Student: The target is a SnoaL-like domain-containing protein from Actinomycetes.

Target sequence: MAELLGTTSAAVNSMLQRARAQLSELTTSADDVLEPDDPCRRDLLDRYVAAFENADLTTLMHLLTDDAVCELPPDPAPLVGREAIVRFMATECPAFGTCSMDRVSYQGMPAFATYLRAEDGTEHAYSVEALKVTKSGISRIVSHQNPALFDELGLPRVR

Starting nanobody, numbered sequentially: DVQLVESGGGLVQPGGSLRLSCAASGRTFSDLHMGWFRQAPGKAREFVVAIAKGGATIDAVSLEGRFTISRDNAKNTVYLQINSLRPEDTAVYYCASQEAKPGENNLATMEGGYWGQGTLVTVSS

A model of the two together, with the target as the first chain:
Amino acid sequence: MAELLGTTSAAVNSMLQRARAQLSELTTSADDVLEPDDPCRRDLLDRYVAAFENADLTTLMHLLTDDAVCELPPDPAPLVGREAIVRFMATECPAFGTCSMDRVSYQGMPAFATYLRAEDGTEHAYSVEALKVTKSGISRIVSHQNPALFDELGLPRVR
Amino acid sequence: DVQLVESGGGLVQPGGSLRLSCAASGRTFSDLHMGWFRQAPGKAREFVVAIAKGGATIDAVSLEGRFTISRDNAKNTVYLQINSLRPEDTAVYYCASQEAKPGENNLATMEGGYWGQGTLVTVSS
């Protein structure tokens, strides 16, 4: 049990590290990235959570950059452009408007742990999203629909 | 058993900064999740921030990012940096930990975990 769970921890850390590398590799400039302690970064993240939890499409369009990219591994075809991303959220994402998001961070990379809210009031682990936040908005989202990642974050699968 | 000892509390002025430390002993520190909670006078204890053994952090949304957790595994120590202090931050700050047991942890509560005796932070002009 402990050995298997330890292996799971290493796998999650490797996955988050690869997601961070992918975000850096696909963006246009590191100079635009907001530092972890920049209040503008936190403001953008707070507005993103509120817009996502309330299904506020207009605000989401303003928070994403024109050329924002959303990856949904293991699917190799990313969503490119903020309109494509927001359309996907509105039409394909079961969490949109019916979730709770916890703010998490790994090595300065902002992320959210997203729970789906059931009718009985319980919340079930759904996905972890890593974000790249720049001065002009959110330029990249990598969404892992993998509840096992919650184990490694120290978050419950059901709450 | 894990023993946790907080230090660094004291009297600070509004707008100031303070760094709290928590030394852990009794178990391999790199296998522990660590966190900080606080209890203001007359209030329930509340979650502030936590850091998983792998370095991921979770913070309470209501605290507006003014609280930063970090860990130094070589020193068996976790830190809490508190910036832009306000009078409502006056509280006893507790260090807490859980052994990493995937699927069994909840760092926002640290239920069933280990707790220090706390260190008092007073913010007044």
């Amino acid at each position: 049990m402990a050995e298997l769970l330890g292996t799971t921890s290493a796998a999650v850390n490797s996955m988050l590290q690869r997601a961070r590398a992918q975000l850096s590799e696909l963006t246009t400039s590191a100079d635009d990235v907001l530092e972890p302690d920049d209040p503008c970064r936190r403001d953008l993240l707070d507005r993103y959570v509120a817009a996502f939890e309330n299904a506020d499409l207009t605000t989401l369009m303003h928070l994403l950059t024109d050329d924002a990219v959303c990856e949904l591994p293991p699917d190799p075809a990313p969503l490119v452009g903020r309109e494509a991303i927001v359309r996907f959220m509105a039409t394909e994402c079961p969490a949109f408007g019916t979730c709770s998001m916890d703010r998490v961070s790994y090595q300065g990379m902002p992320a959210f742990a997203t729970y789906l809210r059931a009718e009985d009031g319980t919340e079930h682990a759904y996905s972890v999203e890593a974000l790249k936040v720049t001065k002009s908005g959110i330029s990249r989202i990598v969404s892992h629909q993998n509840p096992a990642l919650f184990d490694e974050l120290g978050l419950p699968r059901v709450r | 058993d894990v023993q946790l000892v907080e230090s660094g509390g004291g009297l600070v002025q509004p707008g100031g900064s303070l760094r709290l430390s928590c030394a852990a002993s009794g178990r391999t520190f790199s296998d522990l999740h660590m966190g900080w909670f606080r209890q203001a006078p007359g209030k329930a204890r509340e979650f502030v921030v936590a850091i998983a053994k792998g370095g991921a952090t979770i913070d309470a949304v209501s605290l507006e990012g003014r609280f930063t957790i970090s860990r130094d595994n070589a020193k068996n120590t976790v830190y809490l940096q508190i910036n832009s202090l306000r009078p409502e931050d006056t509280a006893v700050y507790y260090c807490a930990s859980q052994e990493a047991k995937p699927g069994e942890n909840n760092l926002a509560t640290m239920e069933g975990g280990y707790w220090g005796q706390g260190t008092l932070v007073t913010v007044s002009s």

Tutor: All structures and binding effects here are computed rather than measured, and they may be mistaken.

Student: What happens with D59E and N106G? The binder's D59, in CDR2, forms a salt bridge with target R42, and its N106, in CDR3, rests against target P156.

Tutor: The variant scores far below the starting design and has no reliable pose. Glutamate keeps the charge but reaches farther, while glycine removes a side chain; either could be responsible.

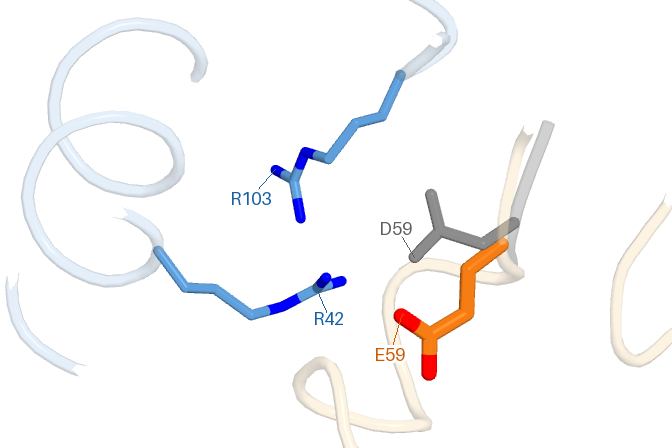
D59E laid onto the earlier pose near target R42 and R103, with the old side chain gray, the new one orange and target residues blue. Dashes in these pictures mark polar contacts in a single prediction; the text counts only contacts that most of the models share.

Student: And G55T with D59G? In CDR2, G55 grazes target S105 and Y106, while D59 pairs with R42.

Tutor: A large predicted loss, with no dependable placement. Glycine cannot make the salt bridge, though G55T may also contribute.

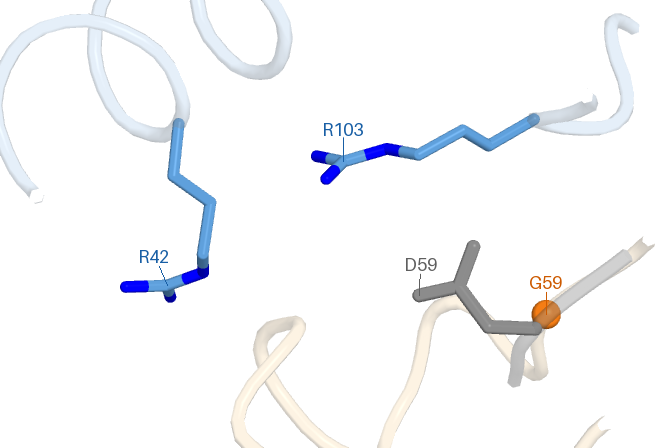
D59G near target R42 and R103.

Student: What about I58M and G103D? The binder's I58 sits against target V104 and L155, and its G103, in CDR3, brushes target D151.

Tutor: This scores far below the start, and its pose is uncertain. Methionine may fit the hydrophobic patch less well, or the new aspartate may repel D151.

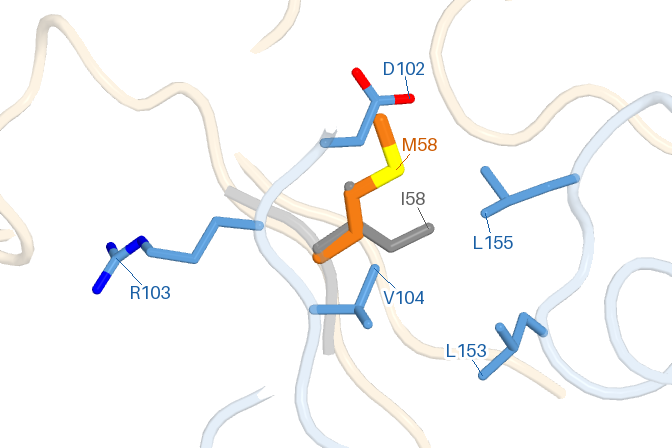
I58M near target V104, L153 and L155.

Student: Take L107A alone. This CDR3 leucine lies against target G154, and their backbones share a hydrogen bond.

Tutor: The predicted loss is large, and no convincing pose emerges. Alanine has the same backbone atoms, so the leucine side chain probably helps hold the loop in place.

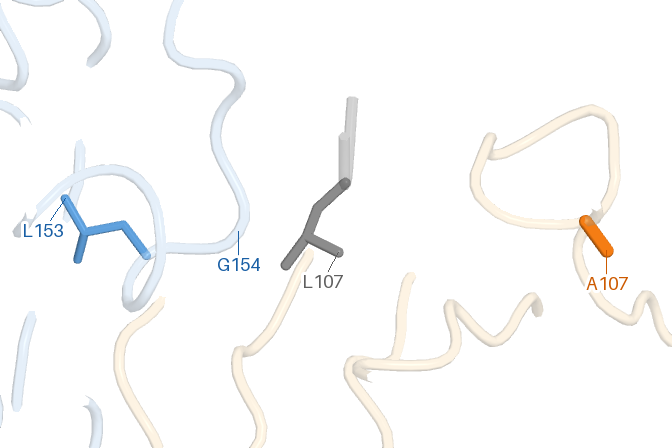
L107A laid onto the earlier pose near target L153 and G154.

Student: How do T57A and N106D fare? The binder's T57 makes two hydrogen bonds to the backbone of target S105, and its N106 touches target P156.

Tutor: They score above the start, and this variant becomes the running best. A57 keeps only the backbone-to-backbone bond, D106 still touches P156, and binder I58 loses contact with target V104. These contacts don't explain the gain, and neither substitution can be credited alone.

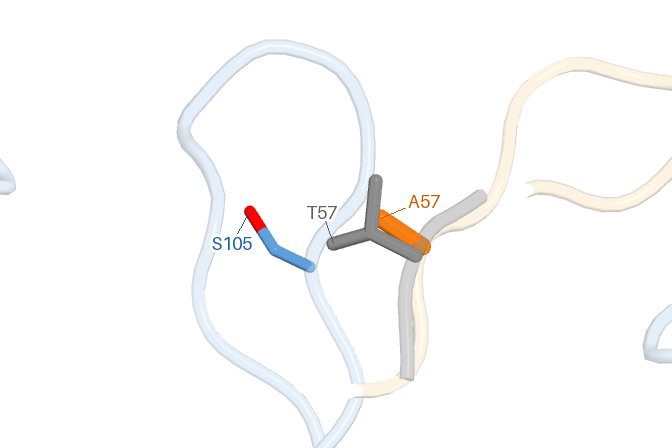
T57A beside target S105.

Student: Now G103T and L107Q, where the binder skims target D151 and bonds to target G154?

Tutor: The variant falls far below the running best, without a trustworthy pose. Polar glutamine may replace leucine poorly, or threonine may restrict a loop that needs glycine's flexibility.

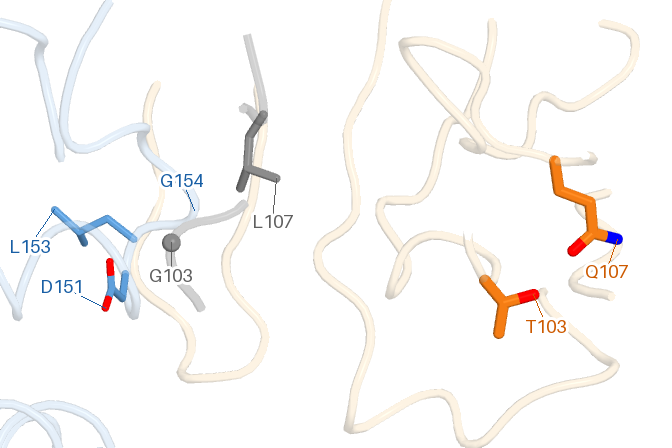
L107Q and G103T laid onto the earlier pose near target D151, L153 and G154.

Student: What does D106H do to the binder residue resting on target P156?

Tutor: It brings a large predicted loss and leaves the placement unresolved. Asparagine and aspartate both sit here, so histidine's larger ring may not fit.

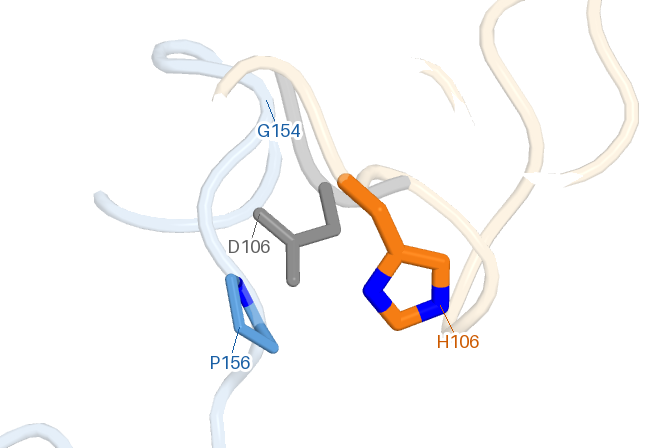
D106H laid onto the earlier pose near target G154 and P156.

Student: Consider A56I and L107F. In CDR2, A56 lightly touches target V104, S105, Y106 and L153, while binder L107 lies on target G154.

Tutor: Together they score far below the running best, with no reliable pose. Both add bulk, so crowding at either site is plausible.

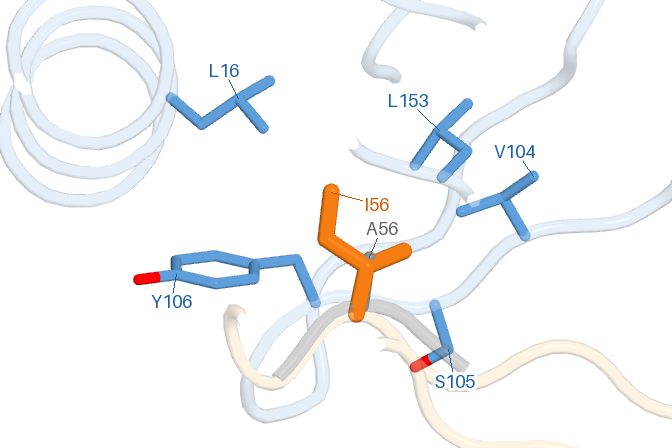
A56I laid onto the earlier pose near target V104, S105, Y106 and L153.

Student: And A56L with L107I, replacing the same lightly touching alanine and the same leucine on target G154?

Tutor: A large predicted loss. Yet L56 nestles against target Y106 and L153, I107 keeps both interactions with G154, and binder I58 regains target V104. The added contacts leave the result unexplained.

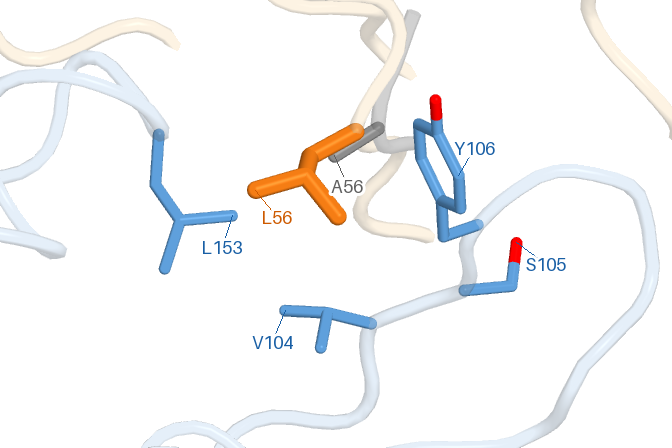
A56L near target V104, S105, Y106 and L153.

Student: What if L107I is the only substitution, at that contact with target G154?

Tutor: It scores above the running best and is carried forward. The bond and packing with G154 persist, while binder D59 loses a backbone bond and packing with target R103. The contacts offer no clear reason, though isoleucine's branching may steady the loop. This also points to A56L as the cause of the previous loss.

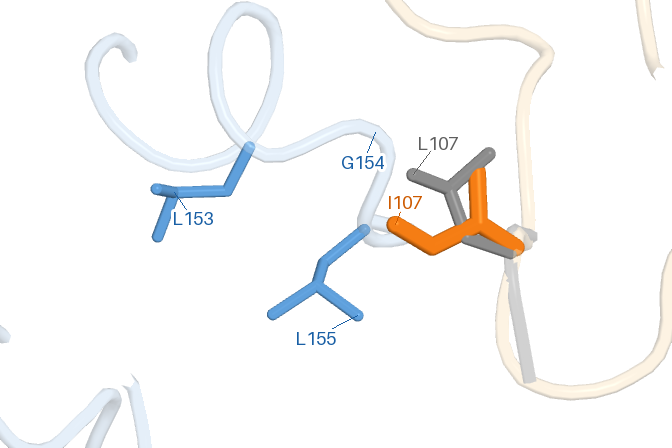
L107I near target L153, G154 and L155.

Student: How about G55S and D59Q? The binder's G55 grazes target S105 and Y106, and D59 has its salt bridge to target R42.

Tutor: The predicted loss is large. S55 brushes only S105, and Q59 bonds to the backbone of target R103 instead of pairing with R42. Binder A57 adds a hydrogen bond to S105, but that apparently cannot offset the lost charge or the lost glycine.

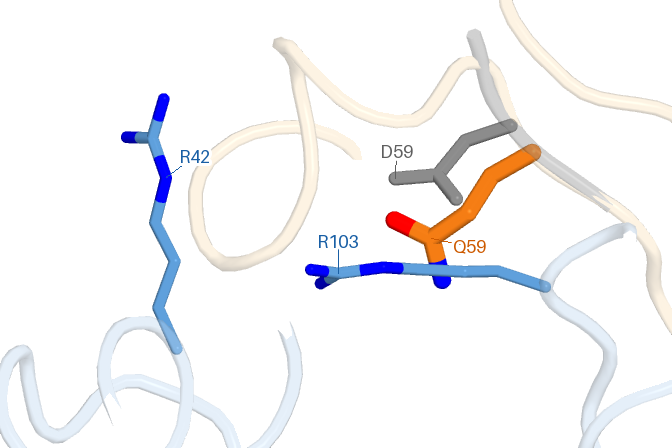
D59Q near target R42 and R103.

Student: Then N105H and I107V? Both binder positions press on target G154, with I107 also bonding to its backbone.

Tutor: This lands far below the running best, with an uncertain pose. Histidine may crowd the target loop, or valine may be too small.

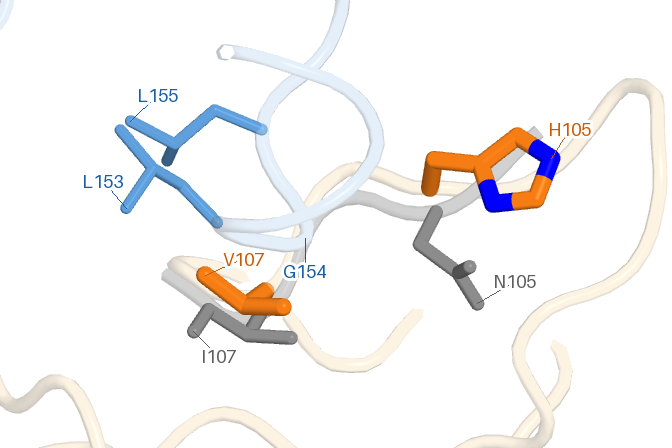
N105H and I107V laid onto the earlier pose near target L153, G154 and L155.

Student: What about G54I and A108K? In CDR2, G54 skims target Y106 and E152; in CDR3, A108 has no lasting target contact.

Tutor: A predicted gain, making this the running best. I54 lies against E152, while K108 touches target D102 and L155 and forms a salt bridge with D102, despite the like charge of target R159 nearby. Both plausibly extend the interface, but their shares are unknown.

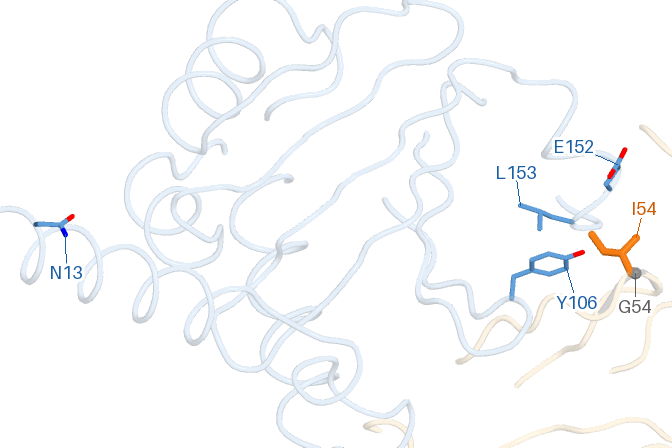
G54I near target Y106, E152 and L153.

Student: And A56Y with D59W? The binder's A56 now rests on target Y106, and D59 still pairs with target R42.

Tutor: They score far below the running best. Y56 reaches target L16, V104, Y106 and L153, W59 lies on target S105, and binder G103 gains a hydrogen bond with target D151. The R42 salt bridge is gone, however, and the extra contacts seem unable to compensate.

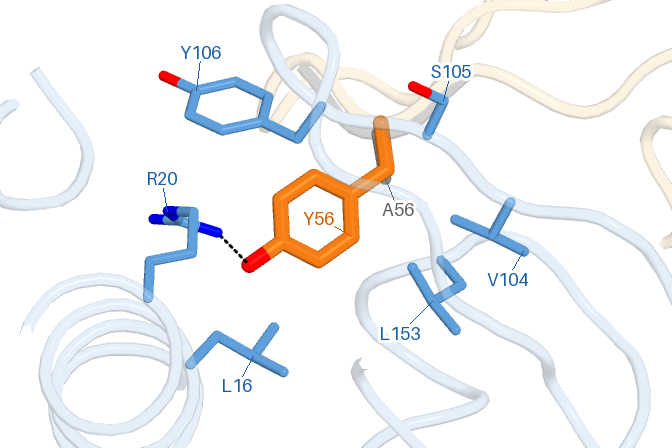
A56Y near target L16, V104, Y106 and L153, with the old binder laid onto the new pose.

Student: What follows from I54T and I58G? These binder isoleucines cover target E152 and the V104 and L155 patch, respectively.

Tutor: A large predicted loss, with no dependable placement. Both remove hydrophobic surface, which probably matters, though the effects cannot be separated.

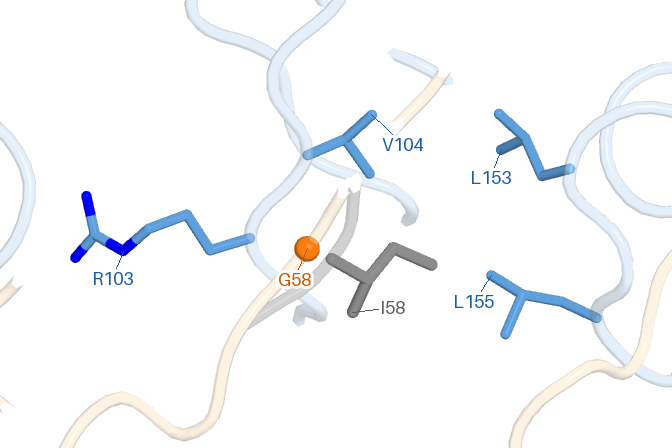
I58G laid onto the earlier pose near target V104, L153 and L155.

Student: Suppose the binder takes N105T and I107S, at the two positions pressing on target G154?

Tutor: It scores far below the running best. The pose moves, and neither new residue keeps a stable contact. Binder I58, P102 and K108 also lose their packing on target V104, D151 and D102, respectively, suggesting that this part of CDR3 positions the wider interface.

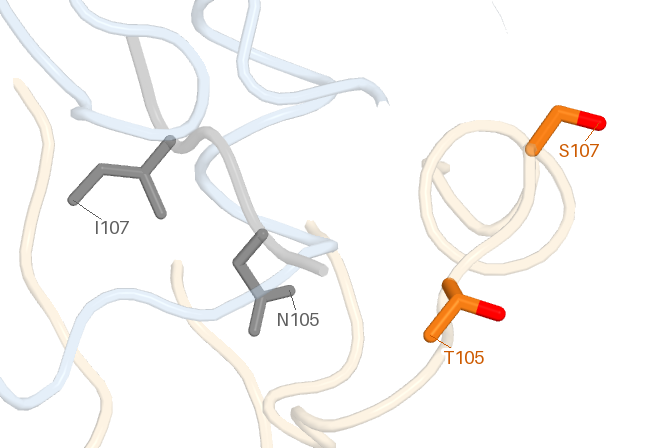
I107S and N105T, with the old binder laid onto the new pose and no target residue close enough to draw.

Student: And H33N with K108H? In CDR1, H33 touches target G154, while K108 contacts target L155 and pairs with target D102.

Tutor: The variant scores below the running best. N33 only grazes G154, and H108 only brushes D102, L155 and R159, although binder I107 gains contact with L155. Shorter, mostly neutral histidine loses the salt bridge, a likely cost, but H33N may matter too.

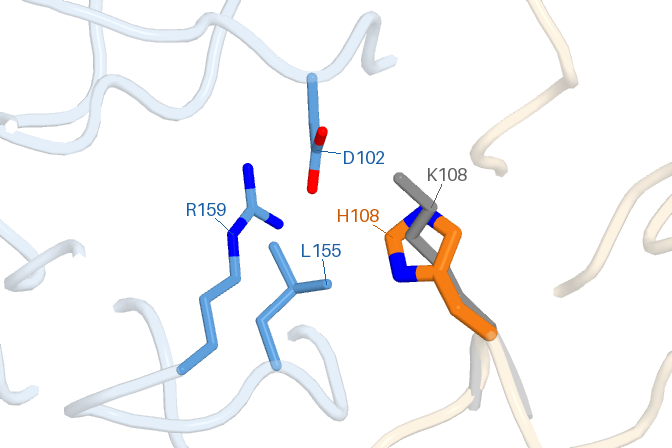
K108H near target D102, L155 and R159.

Student: Which design comes out best overall?

Tutor: The one carrying G54I, T57A, N106D, L107I and A108K. It scores far above the start, with a confidently predicted interface.

Its sequence: DVQLVESGGGLVQPGGSLRLSCAASGRTFSDLHMGWFRQAPGKAREFVVAIAKIGAAIDAVSLEGRFTISRDNAKNTVYLQINSLRPEDTAVYYCASQEAKPGENDIKTMEGGYWGQGTLVTVSS

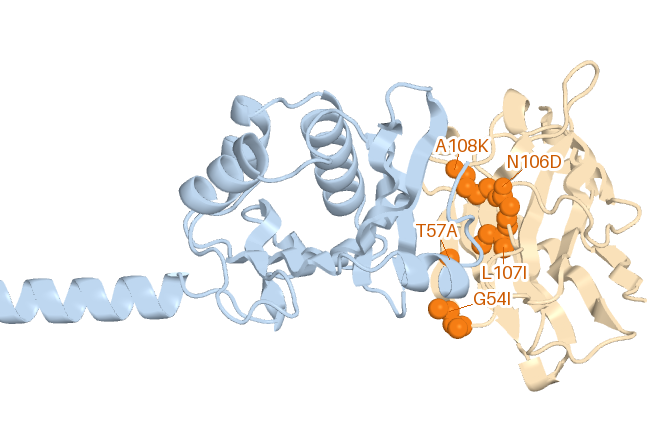
The whole final complex, with the target pale blue, the binder pale orange and side chains that differ from the start as orange spheres.

Student: So what does this target want from a binder?

Tutor: The predictions favor CDR2 lying along the target's strand and CDR3 gripping its G154 loop, with a backbone hydrogen bond at each: binder A57 to target S105, and binder I107 to target G154.

In CDR2, they favor a small residue at 56, isoleucine at 58 against target V104 and L155, and aspartate at 59 facing R42 on a target helix. Binder A52 and I54 cover target L153 and E152. In CDR3, they favor isoleucine over leucine at 107, a compact aspartate or asparagine at 106 against target P156, and lysine at 108 reaching target D102. Binder H33 and N105 also rest on G154, and binder P102 on target D151.

The clearest things to avoid are alanine at binder position 107, histidine at 106 and leucine at 56. Every variant replacing the binder's G55, I58, D59, G103 or N105 also shows a large predicted loss, though always alongside a second substitution, so those preferences are less certain.